Reading a Charged Rim and a Greasy Strand: Designing a Minibinder Against a Cupin

Let's begin with the chemical problem. The target is a cupin from an Oscillospiraceae bacterium, one of a large family of proteins built around a barrel of beta strands. The site we care about has two characters side by side. One is a strand rich in large side chains, running through Tyr108, Leu109 and Tyr110 to Phe111, with Trp82 close by. The other is a scatter of positive charge: Arg37, Arg38, Arg41, Lys64 and Lys103. Glu107 is a lone negative charge among them. A binder has to cover the greasy part and answer the charges at the same time.

Target: MEICEFGGEGYMPLTAYGGWRVAIINACERLQEENLRRMERHLGTDEVFILLEGEAALYTGAQKKRFPMELGKLYCVKCGEWHCISMKPGAKAAVVENDDVGKANTEYLYFASEG

The binder is a 74-residue minibinder, and this is where it starts.

Starting design: SKWRPFFVEREQLEDLIKEEIPDSGSIDLEEIEEDVEGVDNLLVLINDDGELVVFPGFDSYEAMKEKAKEFLAQ

A model of the two together, with the target as the first chain:
């Protein structure tokens, strides 16, 4: 049995098998709502988000439609869908996606931050 | 929003952003330049809302033209 945890800031992949990986993403300065300045889309994977604690929101599409996250719900961002996440201090989420996600199969959309 | 394509060298990216985006000071140019480090030629699309997408790594101008067509046709 493998037991993983991550208490630092930002994204950390923790365990992987058979093509998928599971990471933890924690709140940090760049993920505060007023500091968001980039969306991404993955060309080879869906990306599942599960809120574990605190407050977070997902934004989807180029129009940045906002979905406040709720505990007990699973949020699947589909392959090719523009998205980003905002996380208030103390927020933590689990992330599941293909282990081969990276710069070679990810595109970025940049915008001016509010902060 | 209507997107406009620009075919630029990496060194022209900062000037393009400043010219085409009125409030470009809040765009994180440093992050973009890190993402495209080591790439000479870029396809940049900018829309009327001051947002941009950057596609690096093309082997030819024709490849960049095809990517621009795909994006604009979406």
């Amino acid at each position: 049995m493998e037991i993983c945890e991550f208490g630092g800031e930002g994204y950390m992949p923790l365990t992987a098998y058979g093509g998928w990986r599971v990471a933890i993403i924690n709140a940090c300065e760049r993920l505060q709502e007023e500091n968001l300045r980039r969306m991404e889309r993955h060309l080879g994977t869906d990306e599942v988000f599960i809120l574990l604690e605190g407050e977070a929101a997902l934004y989807t599409g180029a129009q940045k439609k906002r979905f406040p996250m709720e505990l007990g719900k699973l949020y699947c961002v589909k392959c090719g869908e523009w998205h980003c996440i905002s996380m208030k201090p103390g927020a933590k989420a689990a992330v599941v996606e293909n282990d081969d996600v990276g710069k070679a199969n990810t595109e970025y959309l940049y915008f001016a931050s509010e902060g | 929003s209507k997107w406009r394509p620009f075919f630029v060298e990496r060194e022209q990216l900062e000037d393009l952003i400043k010219e085409e985006i009125p409030d470009s000071g809040s765009i994180d140019l440093e992050e973009i330049e890190e993402d495209v480090e080591g790439v000479d030629n870029l396809l940049v699309l900018i829309n009327d809302d001051g947002e941009l997408v950057v596609f690096p790594g093309f082997d030819s101008y024709e490849a960049m033209k095809e990517k621009a067509k795909e994006f604009l046709a979406q």

In the starting model, the binder's third strand pairs with the target: Leu52 shares backbone hydrogen bonds with Tyr110. The binder's second helix brings acids to the arginines, with Glu31 and Asp35 both forming salt bridges to Arg38. Lys67, on the third helix, pairs with the target's Glu107. Nobody has measured any binding here; the structures and the outcomes alike are computed by a prediction model. In each trial, swaps are made on the best design so far, which I call the parent. Try to guess each result as we go.

Trial 1 is a single swap, Q74E, at the last residue of the binder. Predicted binding is improved, and by a large margin, so the swap is carried forward. Gln74 makes only slight contact with the target's Arg41, whereas Glu74 forms a salt bridge with it. Opposite charges are the natural reading, though the contacts can't tell us whether one salt bridge accounts for so large a gain.

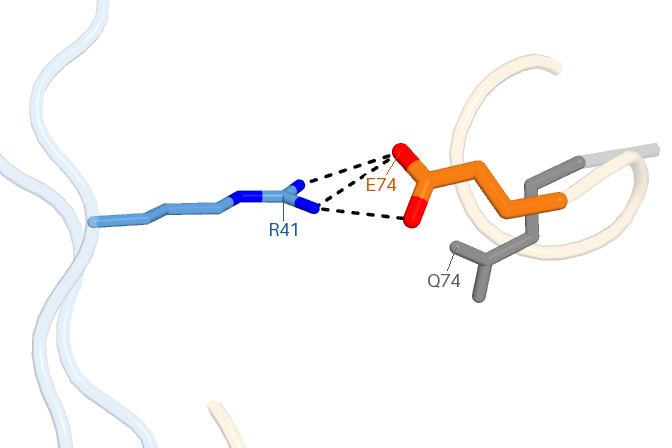
Q74E in close-up, with the old side chain in gray, the new one in orange and the target's Arg41 in blue. Dashes in these pictures mark polar contacts in a single prediction; some don't hold up in repeat predictions, and the text doesn't count them.

Trial 2 combines I27L, D28E, I32M and E74Q. The modelled interface deteriorates severely, and the parent stays. In the parent, Ile27 lies against the target's Phe111 and Ala112, Asp28 pairs with Arg37, Ile32 covers Tyr110, and Glu74 holds Arg41. With all four changed, the model can't settle on a placement for the binder, so there are no new contacts to read. We can't say which swap does the damage.

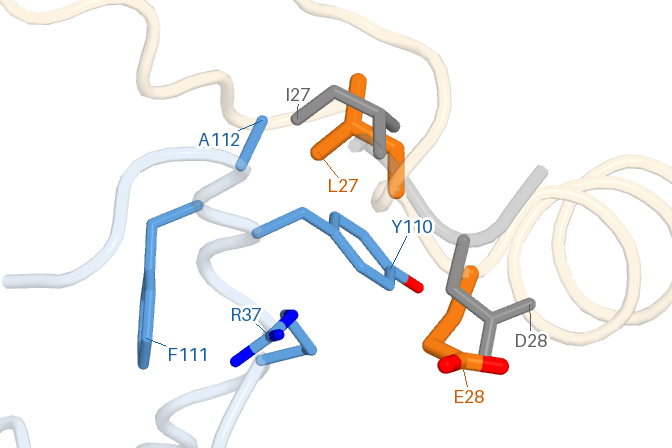
I27L and D28E in close-up, with the target's Arg37, Tyr110, Phe111 and Ala112.

Trial 3 shortens an acid on the third strand: E51D. Predicted binding is essentially unchanged, and the parent is kept. Both acids form a salt bridge with the target's Lys64 and touch Leu109, but the shorter Asp51 no longer reaches Phe111. Elsewhere, the side chain of Ser26 gains a hydrogen bond to the backbone of Ser113, while the backbone of Glu34 loses one to Lys103. Keeping the charge probably matters more here than losing a little length.

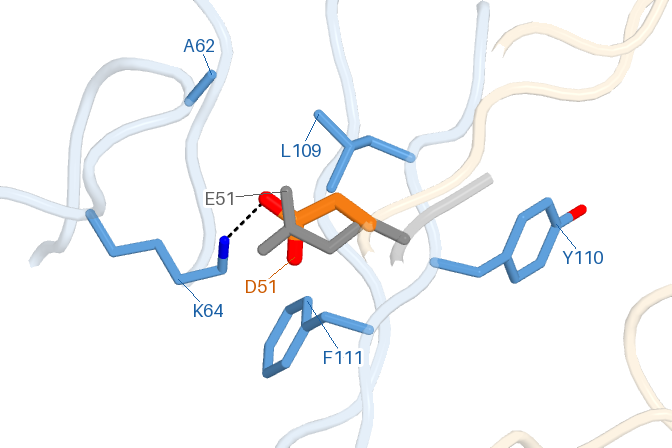
E51D in close-up, with the target's Ala62, Lys64, Leu109, Tyr110 and Phe111.

Trial 4 makes four swaps: I27D, E31D, V53F and E74Y. By the score it is level with the parent, which remains in place. Yet the contacts move a good deal. Asp27 loses the hold that Ile27 has on Phe111 and Ala112, Asp31 gives up the salt bridges of Glu31 to Arg37 and Arg38, and Tyr74 lets go of Arg41. In partial exchange, Phe53 touches the target's Trp82 as well as Leu109, and the binder's Glu37 pairs with Lys103. Gains and losses may offset each other, but the set can't show which ones count.

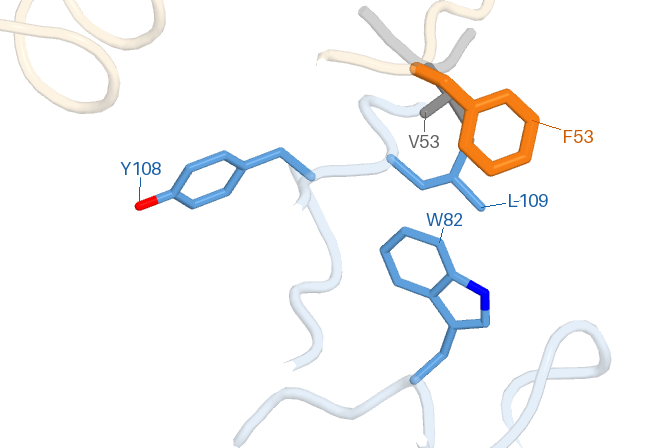
V53F in close-up, with the target's Trp82, Tyr108 and Leu109.

Trial 5 brings together K2N, I27H, E31Q and L52I. This one is superior by the score, a plain gain, and all four swaps go into the new parent. His27 still covers Phe111 and Ala112 and now reaches Tyr110 too. Gln31 gives up the salt bridges to Arg37 and Arg38 but still rests against Arg38. Ile52 keeps both the backbone pairing and the side-chain contact with Tyr110, and residue 2 touches nothing before or after. Nearby, the backbone of Ser26 now bonds to the target's Ser113, although Asp28 lets go of Arg37. An aromatic ring at 27 should suit aromatic neighbours, but no single swap can claim the credit.

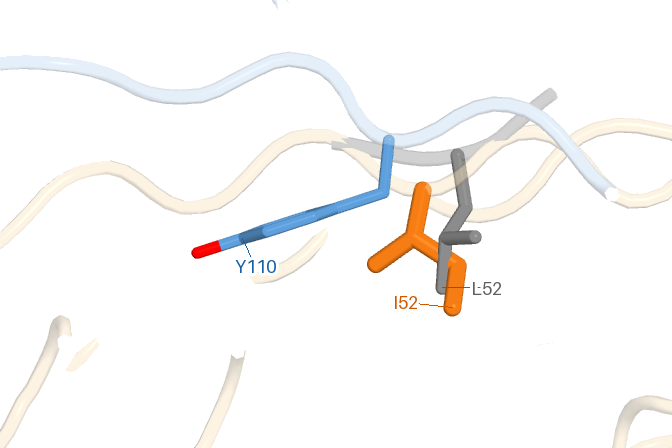
L52I in close-up, with the target's Tyr110.

Trial 6 adds one hydroxyl group on the third strand: F55Y. It is expected to hurt, and badly, so the parent holds. Phe55 sits against the target's Trp82 and Glu107. Tyr55 gains a hydrogen bond to Arg41 and stays on Glu107, but the contact with Trp82 goes, and so does the salt bridge from Glu74 to Arg41. The likely reason is polarity: the added hydroxyl suits this spot less well than a plain ring.

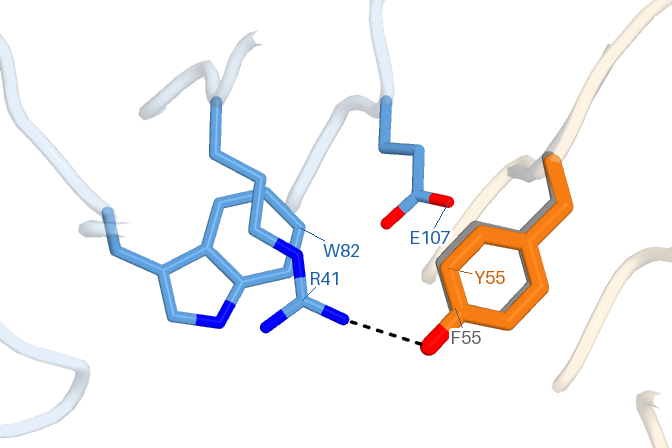
F55Y in close-up, with the target's Arg41, Trp82 and Glu107.

Trial 7 reverses the charge at the end of the chain: E74R. You might brace for trouble, since the target residue here is Arg41, but predicted binding is about the same. The parent keeps its Glu74. Arg74 simply has no steady contact with the target, where Glu74 has its salt bridge. At the very end of the chain, the new side chain may have room to stay clear of a like charge.

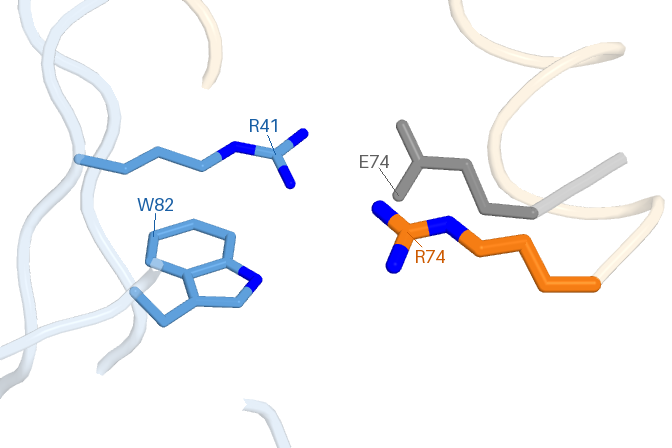
E74R in close-up, with the target's Arg41 and Trp82.

Trial 8 trades an acid for a greasy side chain: E51L. The score barely moves, and the swap is not adopted. In this parent, Glu51 only grazes Lys64, Leu109, Tyr110 and Phe111, while Leu51 settles against Phe111. Asp28 regains contact with Arg37, but Ser26 loses both its touch on Ala112 and a backbone hydrogen bond to Ser113, and Glu74 releases Arg41. Leucine's greasy contact with Phe111 plausibly makes up for the charge it lacks.

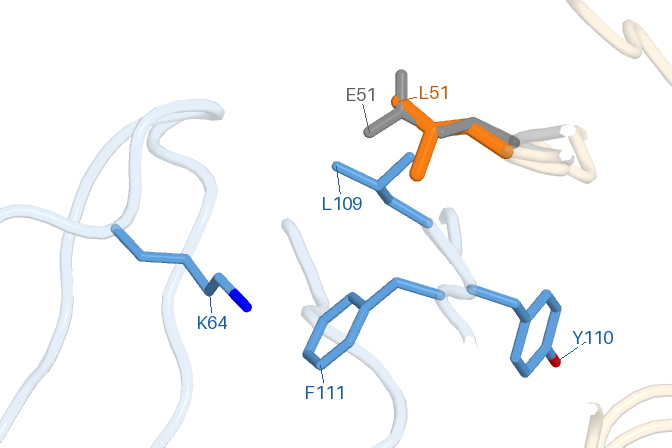
E51L in close-up, with the target's Lys64, Leu109, Tyr110 and Phe111.

Trial 9 removes a whole side chain from the third helix: K67G. The design is inferior by the score, clearly though not drastically, and the parent stands. Lys67 forms a salt bridge with the target's Glu107, even with the like charge of Arg41 close by. Gly67 has nothing to offer Glu107. Glu70 picks up Arg41 and Phe71 reaches Trp82, but Gln31 loses Arg38, Val53 loses Leu109, and Glu74 loses Arg41. Either the missing charge pair or glycine's poor fit in a helix could be behind the drop, and this swap can't separate them.

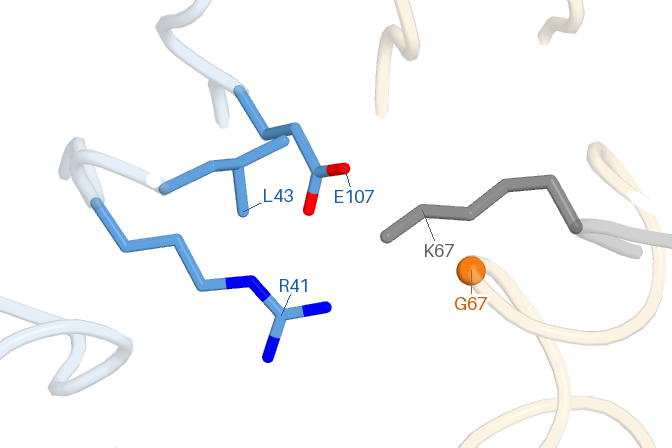
K67G in close-up, with the target's Arg41, Leu43 and Glu107.

Trial 10 is a bulky set: I32W, E34D, D35W and F71D. The computed outcome is much worse, and nothing is carried forward. In the parent, Ile32 covers Tyr110 and the backbone of Glu34 bonds to Lys103. Asp35 does several jobs: it touches Arg38 and Tyr108, forms a salt bridge with Arg38 and hydrogen-bonds to Tyr110. Phe71 has only a faint contact with Arg41. The new design has no placement the model trusts. Trp35 is large and carries no charge for Arg38, which may contribute, but the four swaps can't be told apart.

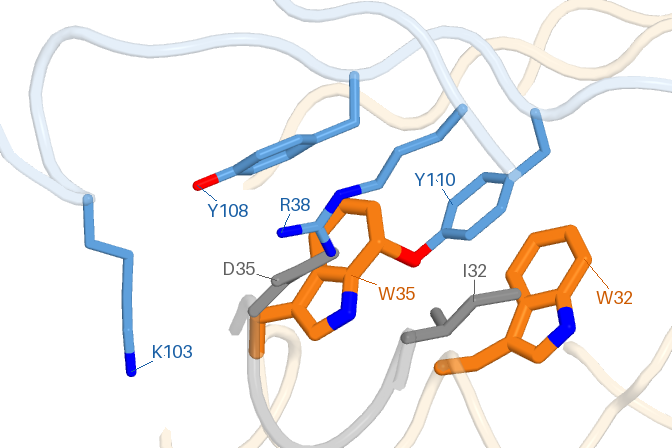
D35W and I32W in close-up, with the target's Arg38, Lys103, Tyr108 and Tyr110.

Trial 11 returns to the last residue with E74L. Predicted binding is unchanged to any meaningful degree, and the parent keeps its place. Leu74 has no steady contact on the target, so the salt bridge to Arg41 is gone, and Val53 also loses its touch on Trp82. Leucine has no charge to offer Arg41, yet the model seems to treat that salt bridge as dispensable in this parent.

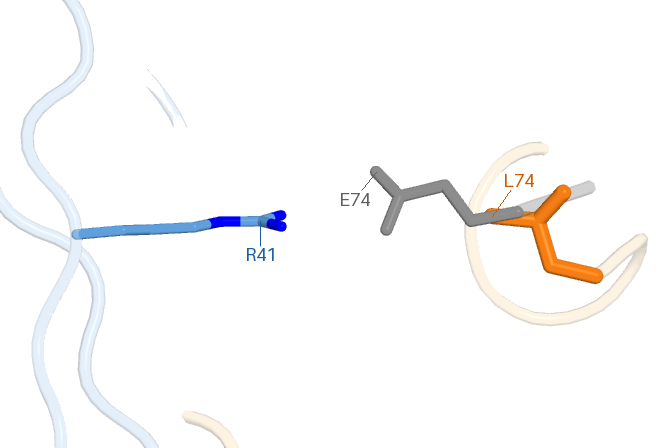
E74L in close-up, with the target's Arg41.

Trial 12 applies Q31M, I32L, D35S and F71Y together. The result is expected to be far weaker, and the parent remains. Gln31's contact with Arg38, Ile32's cover over Tyr110 and the whole cluster around Asp35 are all put at stake at once, and the predicted pose falls apart. Ser35 is smaller and uncharged, so it can't replace the salt bridge to Arg38. That is a reasonable suspect, not a proven one.

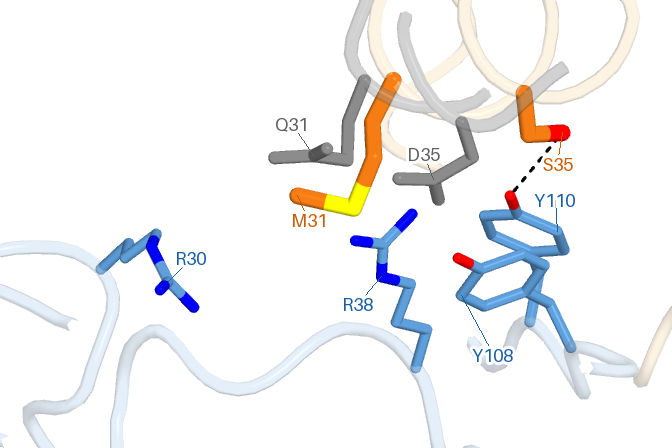
D35S and Q31M in close-up, with the target's Arg30, Arg38, Tyr108 and Tyr110.

Trial 13 isolates that position with the gentlest of swaps, D35E: same charge, one carbon longer. The modelled interface deteriorates severely all the same, so aspartate stays. Glu35 keeps its contact with Tyr108 and its hydrogen bond to Tyr110, but it loses Arg38 altogether. His27 also leaves Tyr110, and Lys103 loses both the backbone bond from Glu34 and the salt bridge from Glu37. New touches on Leu109 from Trp3 and Glu51 don't compensate. Since the charge is the same, the extra length is the likely problem.

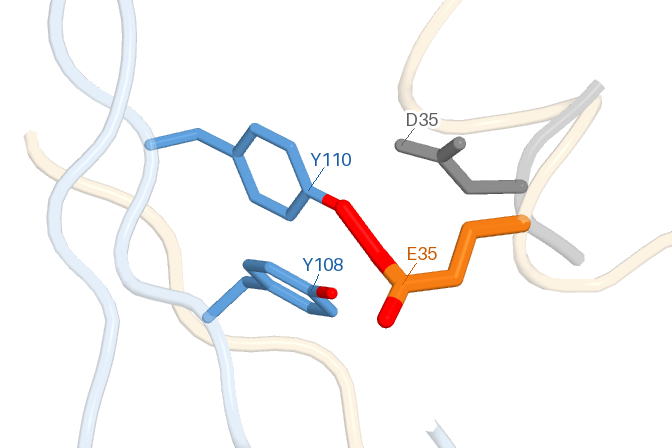
D35E in close-up, the old binder laid onto the new pose, with the target's Tyr108 and Tyr110.

Trial 14 trims several side chains: H27S, Q31L, I32V and V54A. By the score this is inferior by a wide margin, and the parent is untouched. His27, Ile32 and Val54 all lie against Tyr110 in the parent, and Val54 also shares backbone hydrogen bonds with Tyr108. After the swaps, no reliable pose emerges. Three of the four new side chains are smaller, so lost cover over Tyr110 is a fair guess, with no way to apportion the blame.

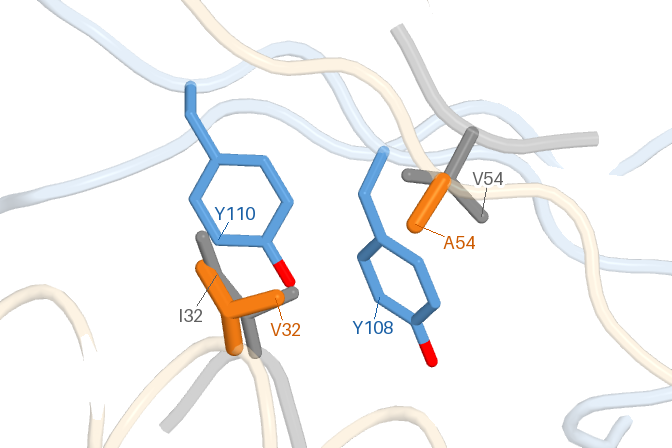
V54A and I32V in close-up, with the target's Tyr108 and Tyr110.

Trial 15 is a small greasy exchange in a loop: V39L. There is no real difference in predicted binding, and valine is retained. Both side chains rest against the target's Lys103. Some neighbours shift: Ser26 leaves Ala112, Glu37 loses its salt bridge to Lys103, and Pro56 leaves Thr106. Two greasy side chains of similar size probably do much the same work here.

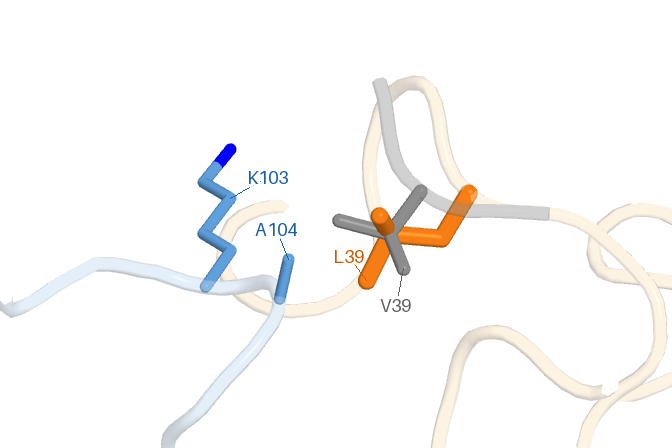
V39L in close-up, with the target's Lys103 and Ala104.

Trial 16 puts a polar side chain on the third helix: F71Q. The score stays about where it was, and the parent carries on. Phe71 has only a faint contact with Arg41, while Gln71 makes a hydrogen bond to it. Pro56 gains Glu107, but Val53 leaves Leu109 and Glu74 gives up its salt bridge to Arg41. One polar contact with Arg41 seems to be traded for another.

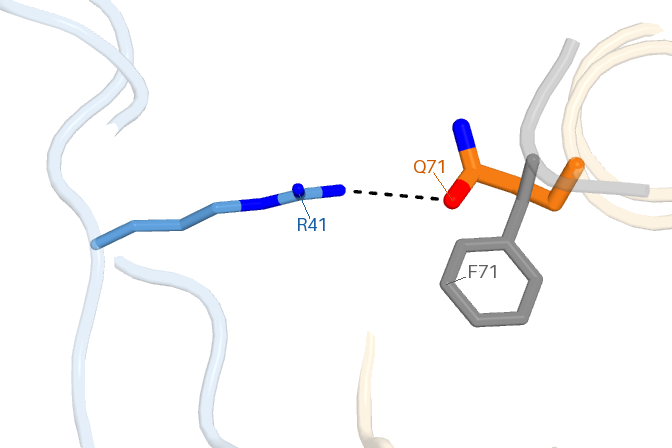
F71Q in close-up, with the target's Arg41.

Trial 17 goes to a loop away from the target: D49N. Predicted binding is improved, a plain step, and Asn49 joins the new parent. Neither Asp49 nor Asn49 has a steady contact with the target, and no other contact is seen to change. The swap removes a negative charge, but the contacts don't explain why that should help.

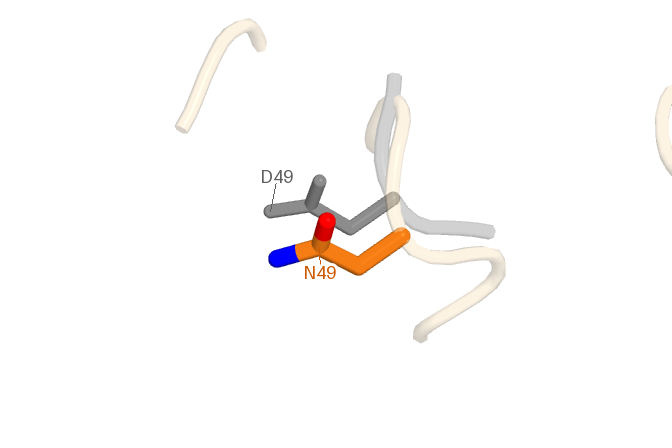
D49N in close-up, with no target residue near enough to be drawn.

Trial 18 combines D35N, E37R, I52L and F71L. It is expected to hurt a great deal, and the parent is kept. Asn35 holds on to Tyr108 and the hydrogen bond to Tyr110 but loses Arg38, much as Glu35 does on its own. Arg37 of the binder now faces the target's Lys103, like charge to like charge, where Glu37 forms a salt bridge. Leu52 makes the same contacts as Ile52, and Leu71 has none. Lost charge pairing is a sensible suspect, but it is spread over more than one swap.

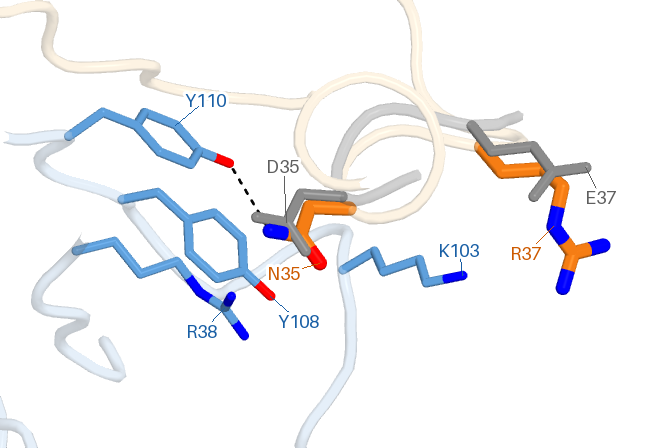
D35N and E37R in close-up, with the target's Arg38, Lys103, Tyr108 and Tyr110.

Trial 19 tries D35E again, now with V54A, F55A and F71Y. The outcome is again far worse, and the parent stands. This time Glu35 keeps every contact that Asp35 has, including the salt bridge to Arg38. Ala54 retains the backbone pairing with Tyr108 but no longer covers Tyr110. Ala55 still touches Glu107, and Tyr71 gains Arg41, Glu107 and Trp82. The contact list looks respectable, so it doesn't explain the fall; the loss of greasy bulk at 54 and 55 is one possibility.

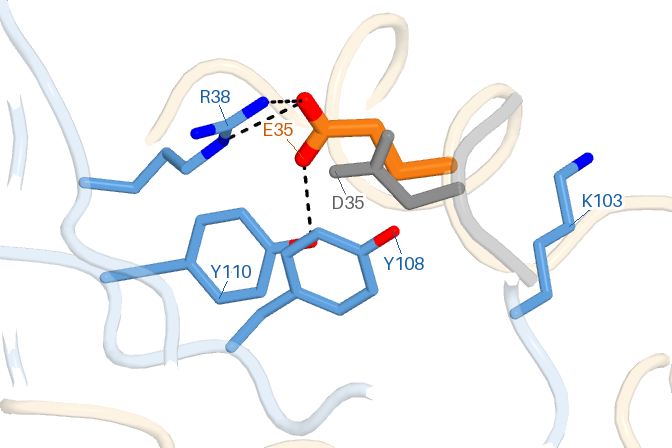
D35E in close-up, with the target's Arg38, Lys103, Tyr108 and Tyr110.

That closes the series, and the best design is the parent from trial 17. It differs from the start by K2N, I27H, E31Q, D49N, L52I and Q74E, and its predicted binding is far better than the start's.

Final design: SNWRPFFVEREQLEDLIKEEIPDSGSHDLEQIEEDVEGVDNLLVLINDNGEIVVFPGFDSYEAMKEKAKEFLAE

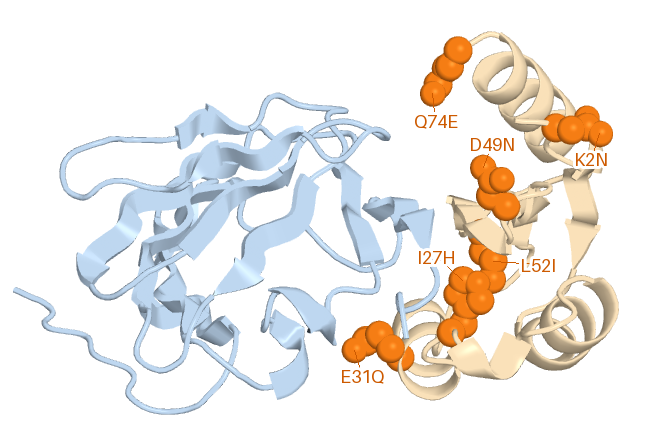
The whole final complex, target in pale blue and binder in pale orange, with the side chains that differ from the start as orange spheres.

So what does this target want from a binder, as far as the predictions go? Above all, they favor aspartate at 35, where it meets Arg38, Tyr108 and Tyr110. Glutamate alone is predicted to be much worse there, and every set that changes this residue falls too. They favor phenylalanine at 55, beside Glu107 and near Trp82; a tyrosine there is costly on its own. They favor lysine at 67 to answer Glu107, and advise against glycine.

Along the strand from Tyr108 to Tyr110, the predictions favor greasy, branched side chains at 32, 52 and 54. The support is softer, because those positions are only ever changed in groups. Histidine at 27 and glutamine at 31 also arrive in a group that helps, so they are good choices without individual proof.

Some positions are forgiving. Aspartate or leucine serves at 51, leucine at 39 and glutamine at 71. Glutamate at 74 comes with a large gain over glutamine, yet arginine and leucine later do as well, so its salt bridge to Arg41 shouldn't be called essential. Asparagine at 49 is favored for reasons the interface doesn't show.

What to avoid is changing the core of the second helix, especially several residues at once, and placing a positive charge at 37, opposite Lys103, though that last caution rests on a single mixed set. The broad lesson is that matching charge is not enough: at 35, the same charge on a slightly longer side chain is predicted to undo much of the interface.